Side-chain changes in a minibinder against a glycosyl transferase family 3 N-terminal domain-containing protein

Target, from Gammaproteobacteria: MQDDDIMTGEMLVEAVENQLADGNPIKVKETLMRLVMTGTPREEAIEMIACALSVEVFDVAKNEGEFNLKRYSENLDALPEMPWEADV

Starting minibinder, 89 residues: PSEREVLQEIERLAAKILRDIDSGGDPFPAVVLIIRLLGHYPGDPDVARGILERLFRAVEARARQGRVKRLDLRIFFVFLHLARQILAQ

Computed backbone of the complex, before any changes:
């Protein structure tokens, strides 16, 4: 078994910050700007993006497959709506 | 591995998640391993779902005590959502 993927809330935030710094995927920067412009504090917007990223991290772990950029982009577009939290 | 062996490992990892939370450790390596096991789980989804429900309630209780960071609890909800989808397939 390979070493566990590094995944903590802090590591996911760091990954989002790296995506912003690299401009890749550009949708992350676009989403952050949209959330901030519409009233979400930056720290909270980063956390929401990190949650969307975690969906891909978990799915890659399950499927031994590749990051689904289309799904990531769609989940980013839906923010601040987060369907995983709507399941009470 | 057999249904019983997979379930035993899921139970062990669930207990480890709670110990890691209680000790201030990182619970998410064990979460990732559970996701992988669920992807190959050959048995009755209701049995696995029962384990996950107990884990969820235990994590929620710790969160109410302030023992789980807000972001970590949100990521745990992502985990639970995905686990439910896997078991529903």
């Amino acid at each position: 078994m390979q070493d566990d993927d590094i995944m903590t809330g802090e590591m996911l935030v760091e990954a989002v910050e790296n995506q912003l710094a690299d401009g890749n995927p550009i949708k992350v920067k676009e989403t952050l700007m949209r959330l901030v412009m519409t009233g979400t504090p930056r720290e909270e917007a980063i956390e929401m993006i990190a949650c969307a990223l975690s969906v891909e991290v978990f799915d890659v772990a399950k499927n031994e497959g590749e990051f689904n950029l289309k799904r990531y982009s769609e989940n980013l577009d839906a923010l601040p709506e987060m369907p995983w939290e709507a399941d009470v | 591995p057999s249904e019983r062996e997979v379930l035993q490992e899921i139970e062990r990892l669930a207990a480890k998640i709670l110990r890691d939370i209680d000790s201030g450790g990182d619970p998410f390596p064990a979460v990732v391993l559970i996701i992988r096991l669920l992807g190959h789980y050959p048995g009755d989804p209701d049995v696995a779902r029962g384990i996950l429900e107990r884990l969820f309630r235990a994590v929620e209780a710790r969160a109410r005590q302030g023992r789980v960071k807000r972001l970590d609890l949100r990521i745990f909800f992502v985990f639970l959502h995905l686990a439910r989808q896997i078991l529903a397939q």

The site on the target combines nonpolar helical residues, including L12, C51, V55, F58 and W84, with a loop bearing M7 and T8 and acidic residues such as E10 and E47. The binder meets it mainly with helices 2 and 4. Every structure and binding effect described here is a computational prediction, not a measurement. Each variant is made from and compared with the baseline, the best design so far, initially the starting sequence.

Variant 1. The P29R variant's predicted affinity for the target is about unchanged. Binder P29, in helix 2, only grazes target M7, and arginine finds no lasting partner. Little contact is lost or gained, and the change is not kept.

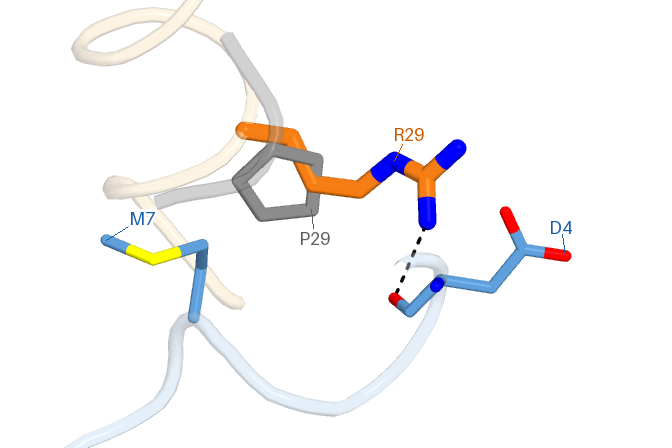
P29R near target D4 and M7, with the old side chain gray, the new one orange and target residues blue. Dashes in these pictures mark polar contacts in a single prediction; the description keeps to bonds found in a majority of the models.

Variant 2. V78W on the binder sends predicted binding far below the baseline. The valine, in helix 4, rests against target V55, F58 and W84, whereas the tryptophan variant has no reliable bound arrangement. Both side chains are hydrophobic, so the likely problem is fitting a bulky double ring into a small space. Valine stays.

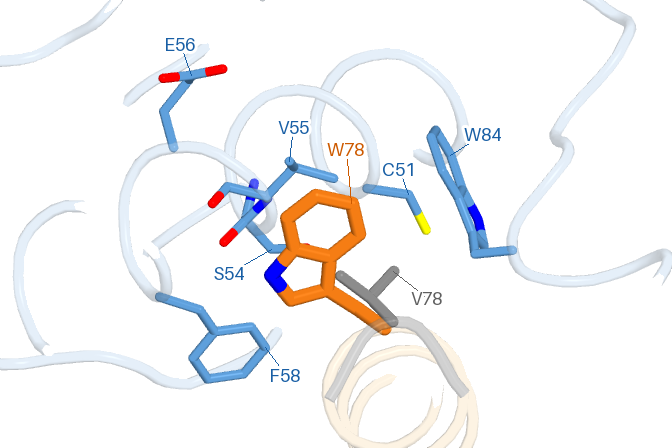
V78W laid onto the baseline pose, with target residues including V55, F58 and W84.

Variant 3. Put simply, D26L is predicted to leave the binder sticking about as tightly as before. Binder D26, in a loop, lies against target T8, while leucine only brushes target M7 and T8. The added hydrophobic surface apparently finds little to cover, and aspartate stays.

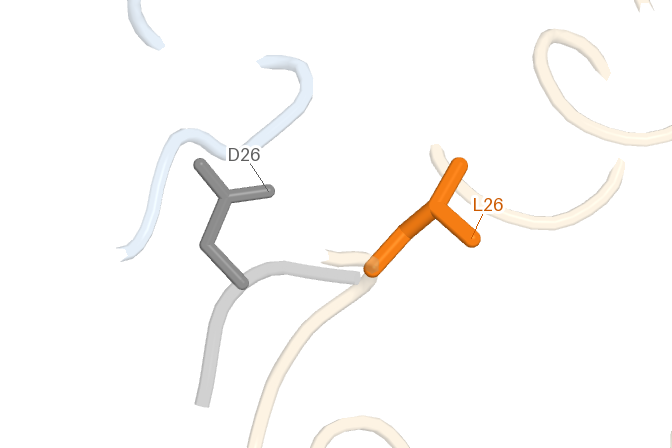
D26L with the old binder laid onto the new pose and no target residue near enough to draw.

Variant 4. The binder carrying F28R falls far short of the baseline in predicted binding. Its original phenylalanine, in helix 2, sits against target M7 and T8; with arginine, the binder cannot be placed with confidence. A flexible, charged side chain is probably a poor substitute for a flat, nonpolar ring here. The change is dropped.

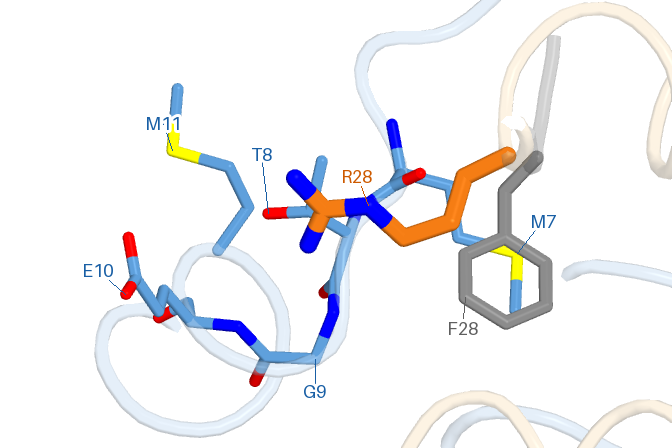
F28R laid onto the baseline pose, beside target M7 through M11.

Variant 5. With F28Q, the design is a much weaker predicted binder than the baseline. The ring's contacts with target M7 and T8 again give way to an uncertain complex. Glutamine is polar but neutral, so charge alone cannot explain both results, and loss of the ring is the likelier common cause. Phenylalanine stays.

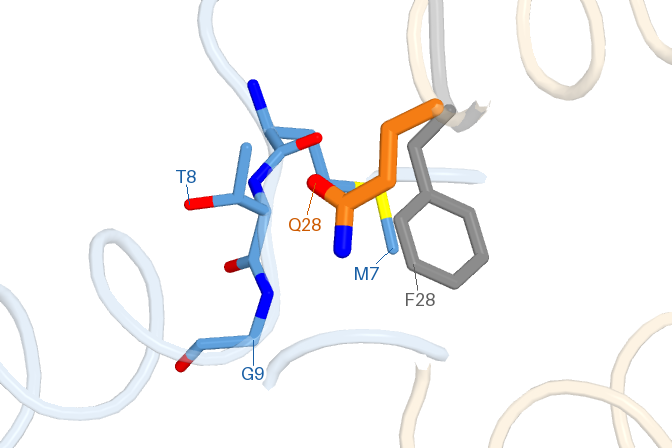
F28Q laid onto the baseline pose, beside target M7, T8 and G9.

Variant 6. The R74E variant's computed affinity decreases sharply. Binder R74, in helix 4, contacts target C51, and the glutamate variant yields no dependable docking. Target E44, E47 and E85 lie nearby, so repulsion between negative charges is a plausible cause. The baseline stands.

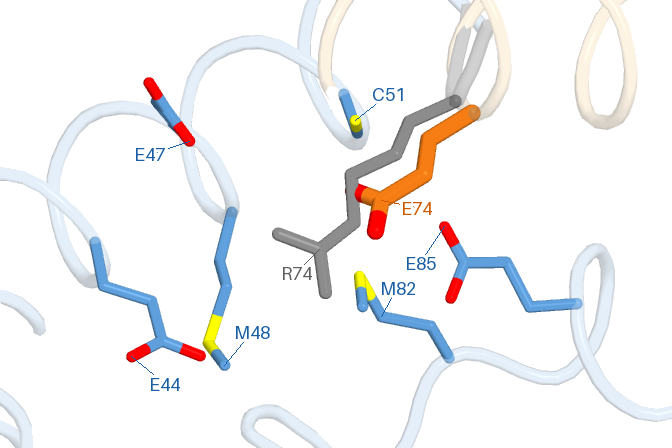
R74E laid onto the baseline pose, with target residues including E44, E47, C51 and E85.

Variant 7. L82M on the binder raises predicted binding above the baseline. In helix 4, leucine touches target F58; methionine keeps that contact and also reaches target V55 and D59. Its longer, unbranched chain probably follows the surface more closely. Elsewhere, binder F56 and F77 gain contact with target V88. This variant becomes the baseline.

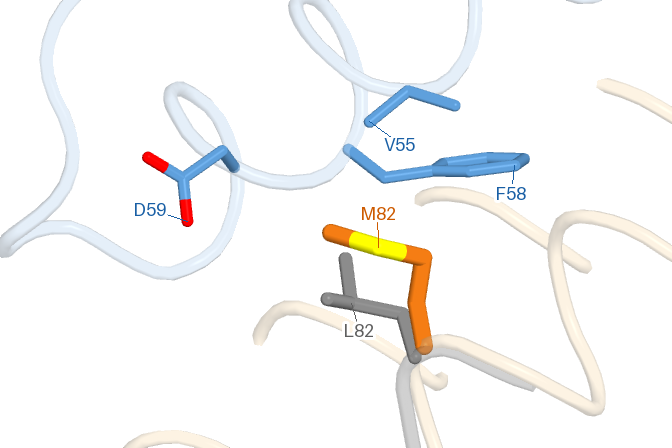
L82M with target V55, F58 and D59.

Variant 8. In short, I35D is expected to make the binder hold far less tightly. Binder I35, in helix 2, nestles against target F58, A61 and K62, but with aspartate no convincing complex emerges. Although a lysine might seem to invite an acid, this spot appears to need nonpolar packing, which lysine's long carbon chain can also supply. Isoleucine stays.

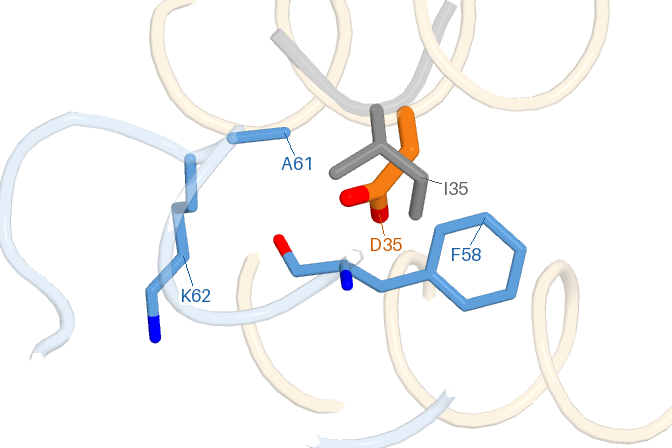
I35D laid onto the baseline pose, with target F58, A61 and K62.

Variant 9. The binder carrying R74L roughly matches the baseline in predicted binding. In this baseline, the arginine forms salt bridges with target E44 and E47 and lies against target C51 and the target's own M82. Leucine keeps the packing without the bridges, and binder F28 gains contact with target V57. Positive charge thus seems dispensable here, which suggests that R74E suffers from adding a negative one. The change is not kept.

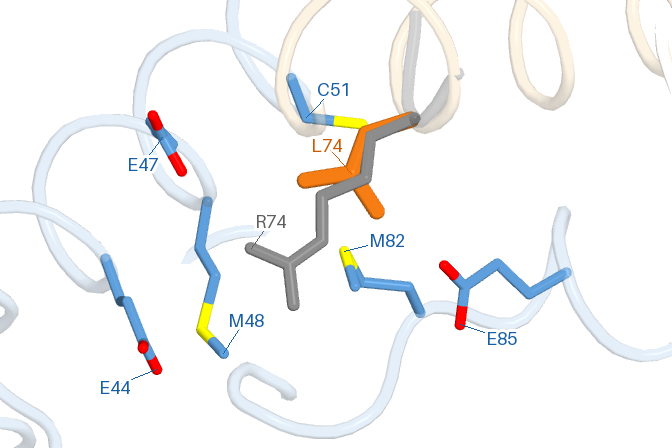
R74L with target residues including E44, E47, C51 and M82.

Variant 10. With I75L, the design is a stronger predicted binder than the baseline. This helix 4 position keeps its contact with target L12 and trades target F58 for C51, while binder F28 picks up target V57. The two side chains are isomers, so the gain probably reflects shape, with leucine branching one carbon farther from the backbone. The baseline now carries I75L/L82M.

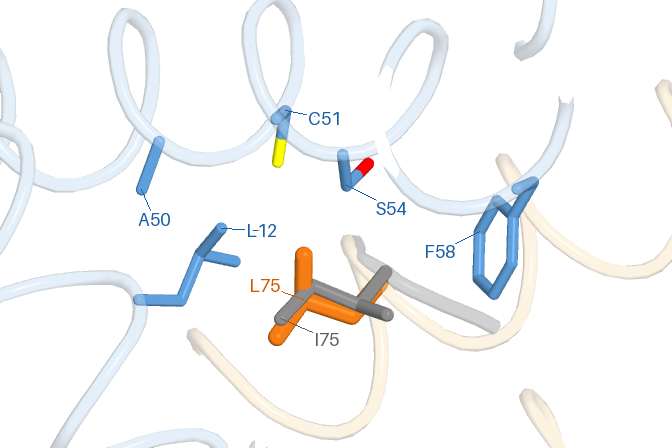
I75L with target L12, A50, C51, S54 and F58.

Variant 11. The L75V variant's modelled affinity decreases. Valine touches target F58 in place of L12 and C51, and binder R70 loses its salt bridge to target E44. Valine branches near the backbone like isoleucine and is shorter, so it probably lacks the reach that suits this position. Leucine stays.

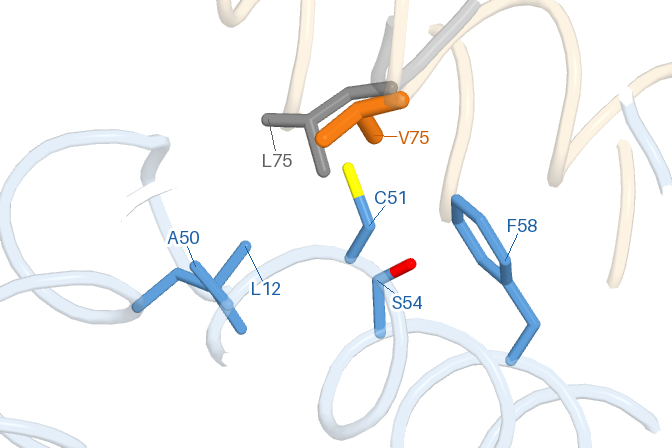
L75V with target L12, A50, C51, S54 and F58.

Variant 12. F28T on the binder puts predicted binding far below the baseline. By now the phenylalanine spans target M7, T8, G9, L12, S54, V57 and F58; with threonine, the binder's placement is unresolved. Like arginine and glutamine, this small polar residue presumably cannot replace the ring's broad packing. The change is dropped.

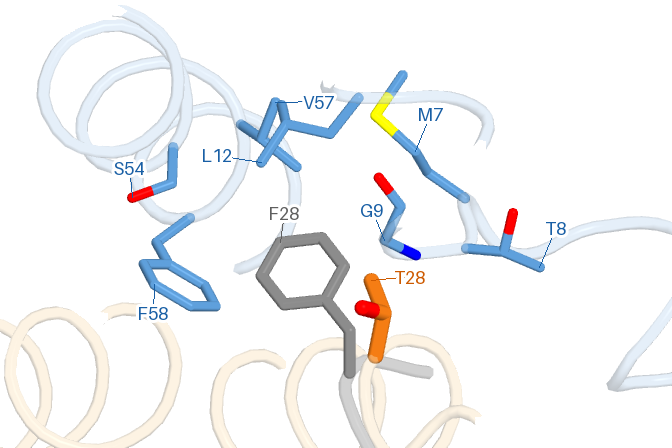
F28T laid onto the baseline pose, with target residues including M7, L12, V57 and F58.

Variant 13. Put simply, V78L is predicted to loosen the binder's grip. Both side chains touch target C51, S54, V55, F58 and W84, so their own contacts do not explain the result. However, binder R74 loses its contact with target E44 and its bridge to E47, and binder M82 parts from target V55. Extra bulk may shift the helix, consistent with the larger penalty for tryptophan. Valine stays.

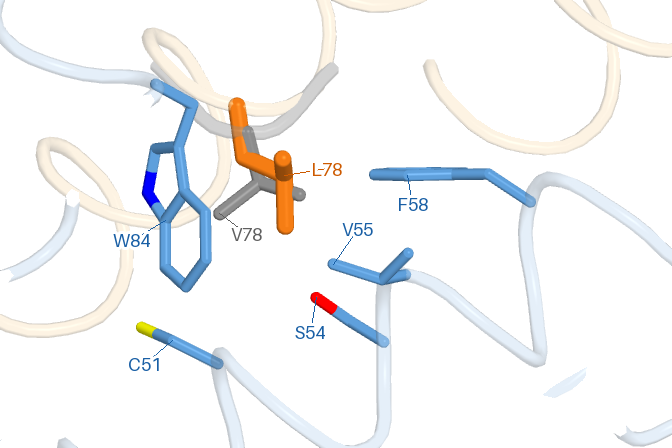
V78L with target C51, S54, V55, F58 and W84.

Variant 14. The binder carrying L71A greatly underperforms the baseline in computed binding. Binder L71, in helix 4, leans on target E47, and the alanine variant has no trustworthy bound model. That modest contact hardly explains so large a loss, though leucine may fill space that supports the surrounding interface. The baseline stands.

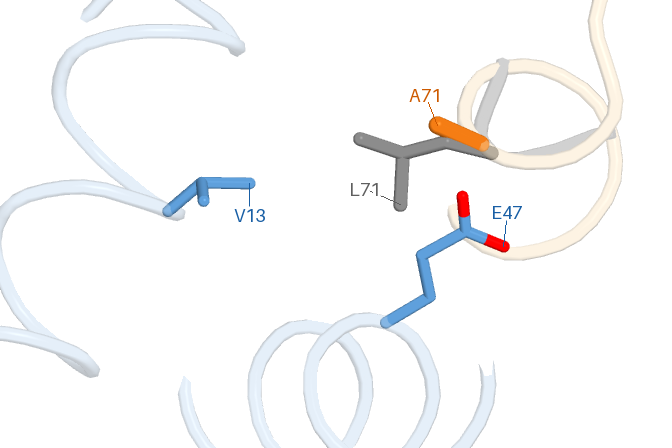
L71A laid onto the baseline pose, with target V13 and E47.

Variant 15. With D26T, the design is a weaker predicted binder than the baseline. The aspartate now hydrogen-bonds to the backbone of target G9, whereas threonine simply rests on target T8. Binder F28 loses target G9 and V57, and binder V32 loses target I6, although binder L71 gains target G9 and binder R74 bridges to target E85. The hydrogen bond may help seat helix 2; the tolerated D26L comes from an earlier baseline that lacks this bond. Aspartate stays.

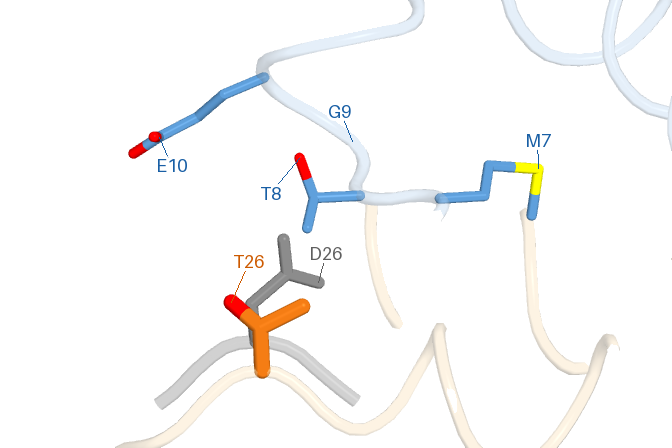
D26T with target M7, T8, G9 and E10.

Variant 16. The L71F variant's predicted affinity is roughly maintained. Phenylalanine keeps the contact with target E47 and adds target G9, V13 and A50, but binder R74 loses its bridge to target E47 and its contact with target C51. Gains and losses plausibly cancel, and the change is not kept.

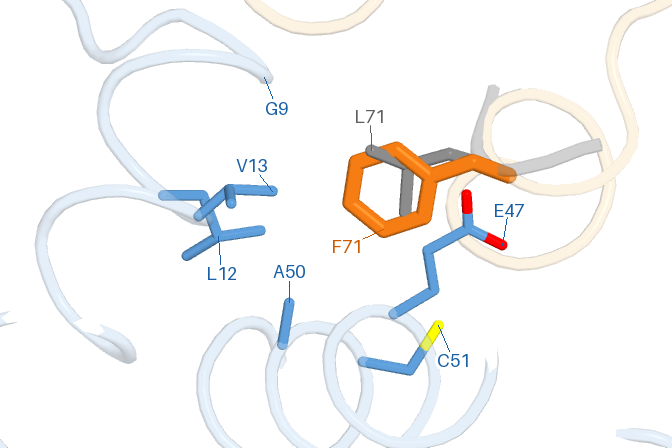
L71F with target residues including G9, V13, E47 and A50.

The best design overall is I75L/L82M, which has a confidently modelled interface and far better predicted binding than the start.

Final sequence: PSEREVLQEIERLAAKILRDIDSGGDPFPAVVLIIRLLGHYPGDPDVARGILERLFRAVEARARQGRVKRLDLRLFFVFLHMARQILAQ

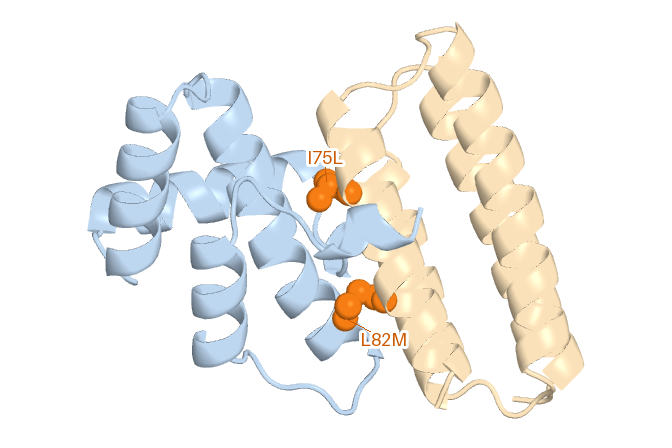
The final complex, with the target pale blue, the binder pale orange and the changed binder side chains L75 and M82 as orange spheres.

Against this target, the predictions favor closely fitted nonpolar side chains around target L12, C51, V55 and F58. On binder helix 2, they favor an aromatic ring at 28 and a hydrophobic residue such as isoleucine at 35. On helix 4, they favor leucine or phenylalanine at 71, leucine at 75, compact valine at 78 and flexible methionine at 82. Among the polar contacts, binder D26 is preferred over threonine beside the target backbone, and binder R70 and R74 pair with target E44 and E47, although leucine serves about as well at 74. The predictions argue against polar or charged replacements at binder position 28, acids at 35 or 74, alanine at 71, branching next to the backbone at 75 and extra bulk at 78.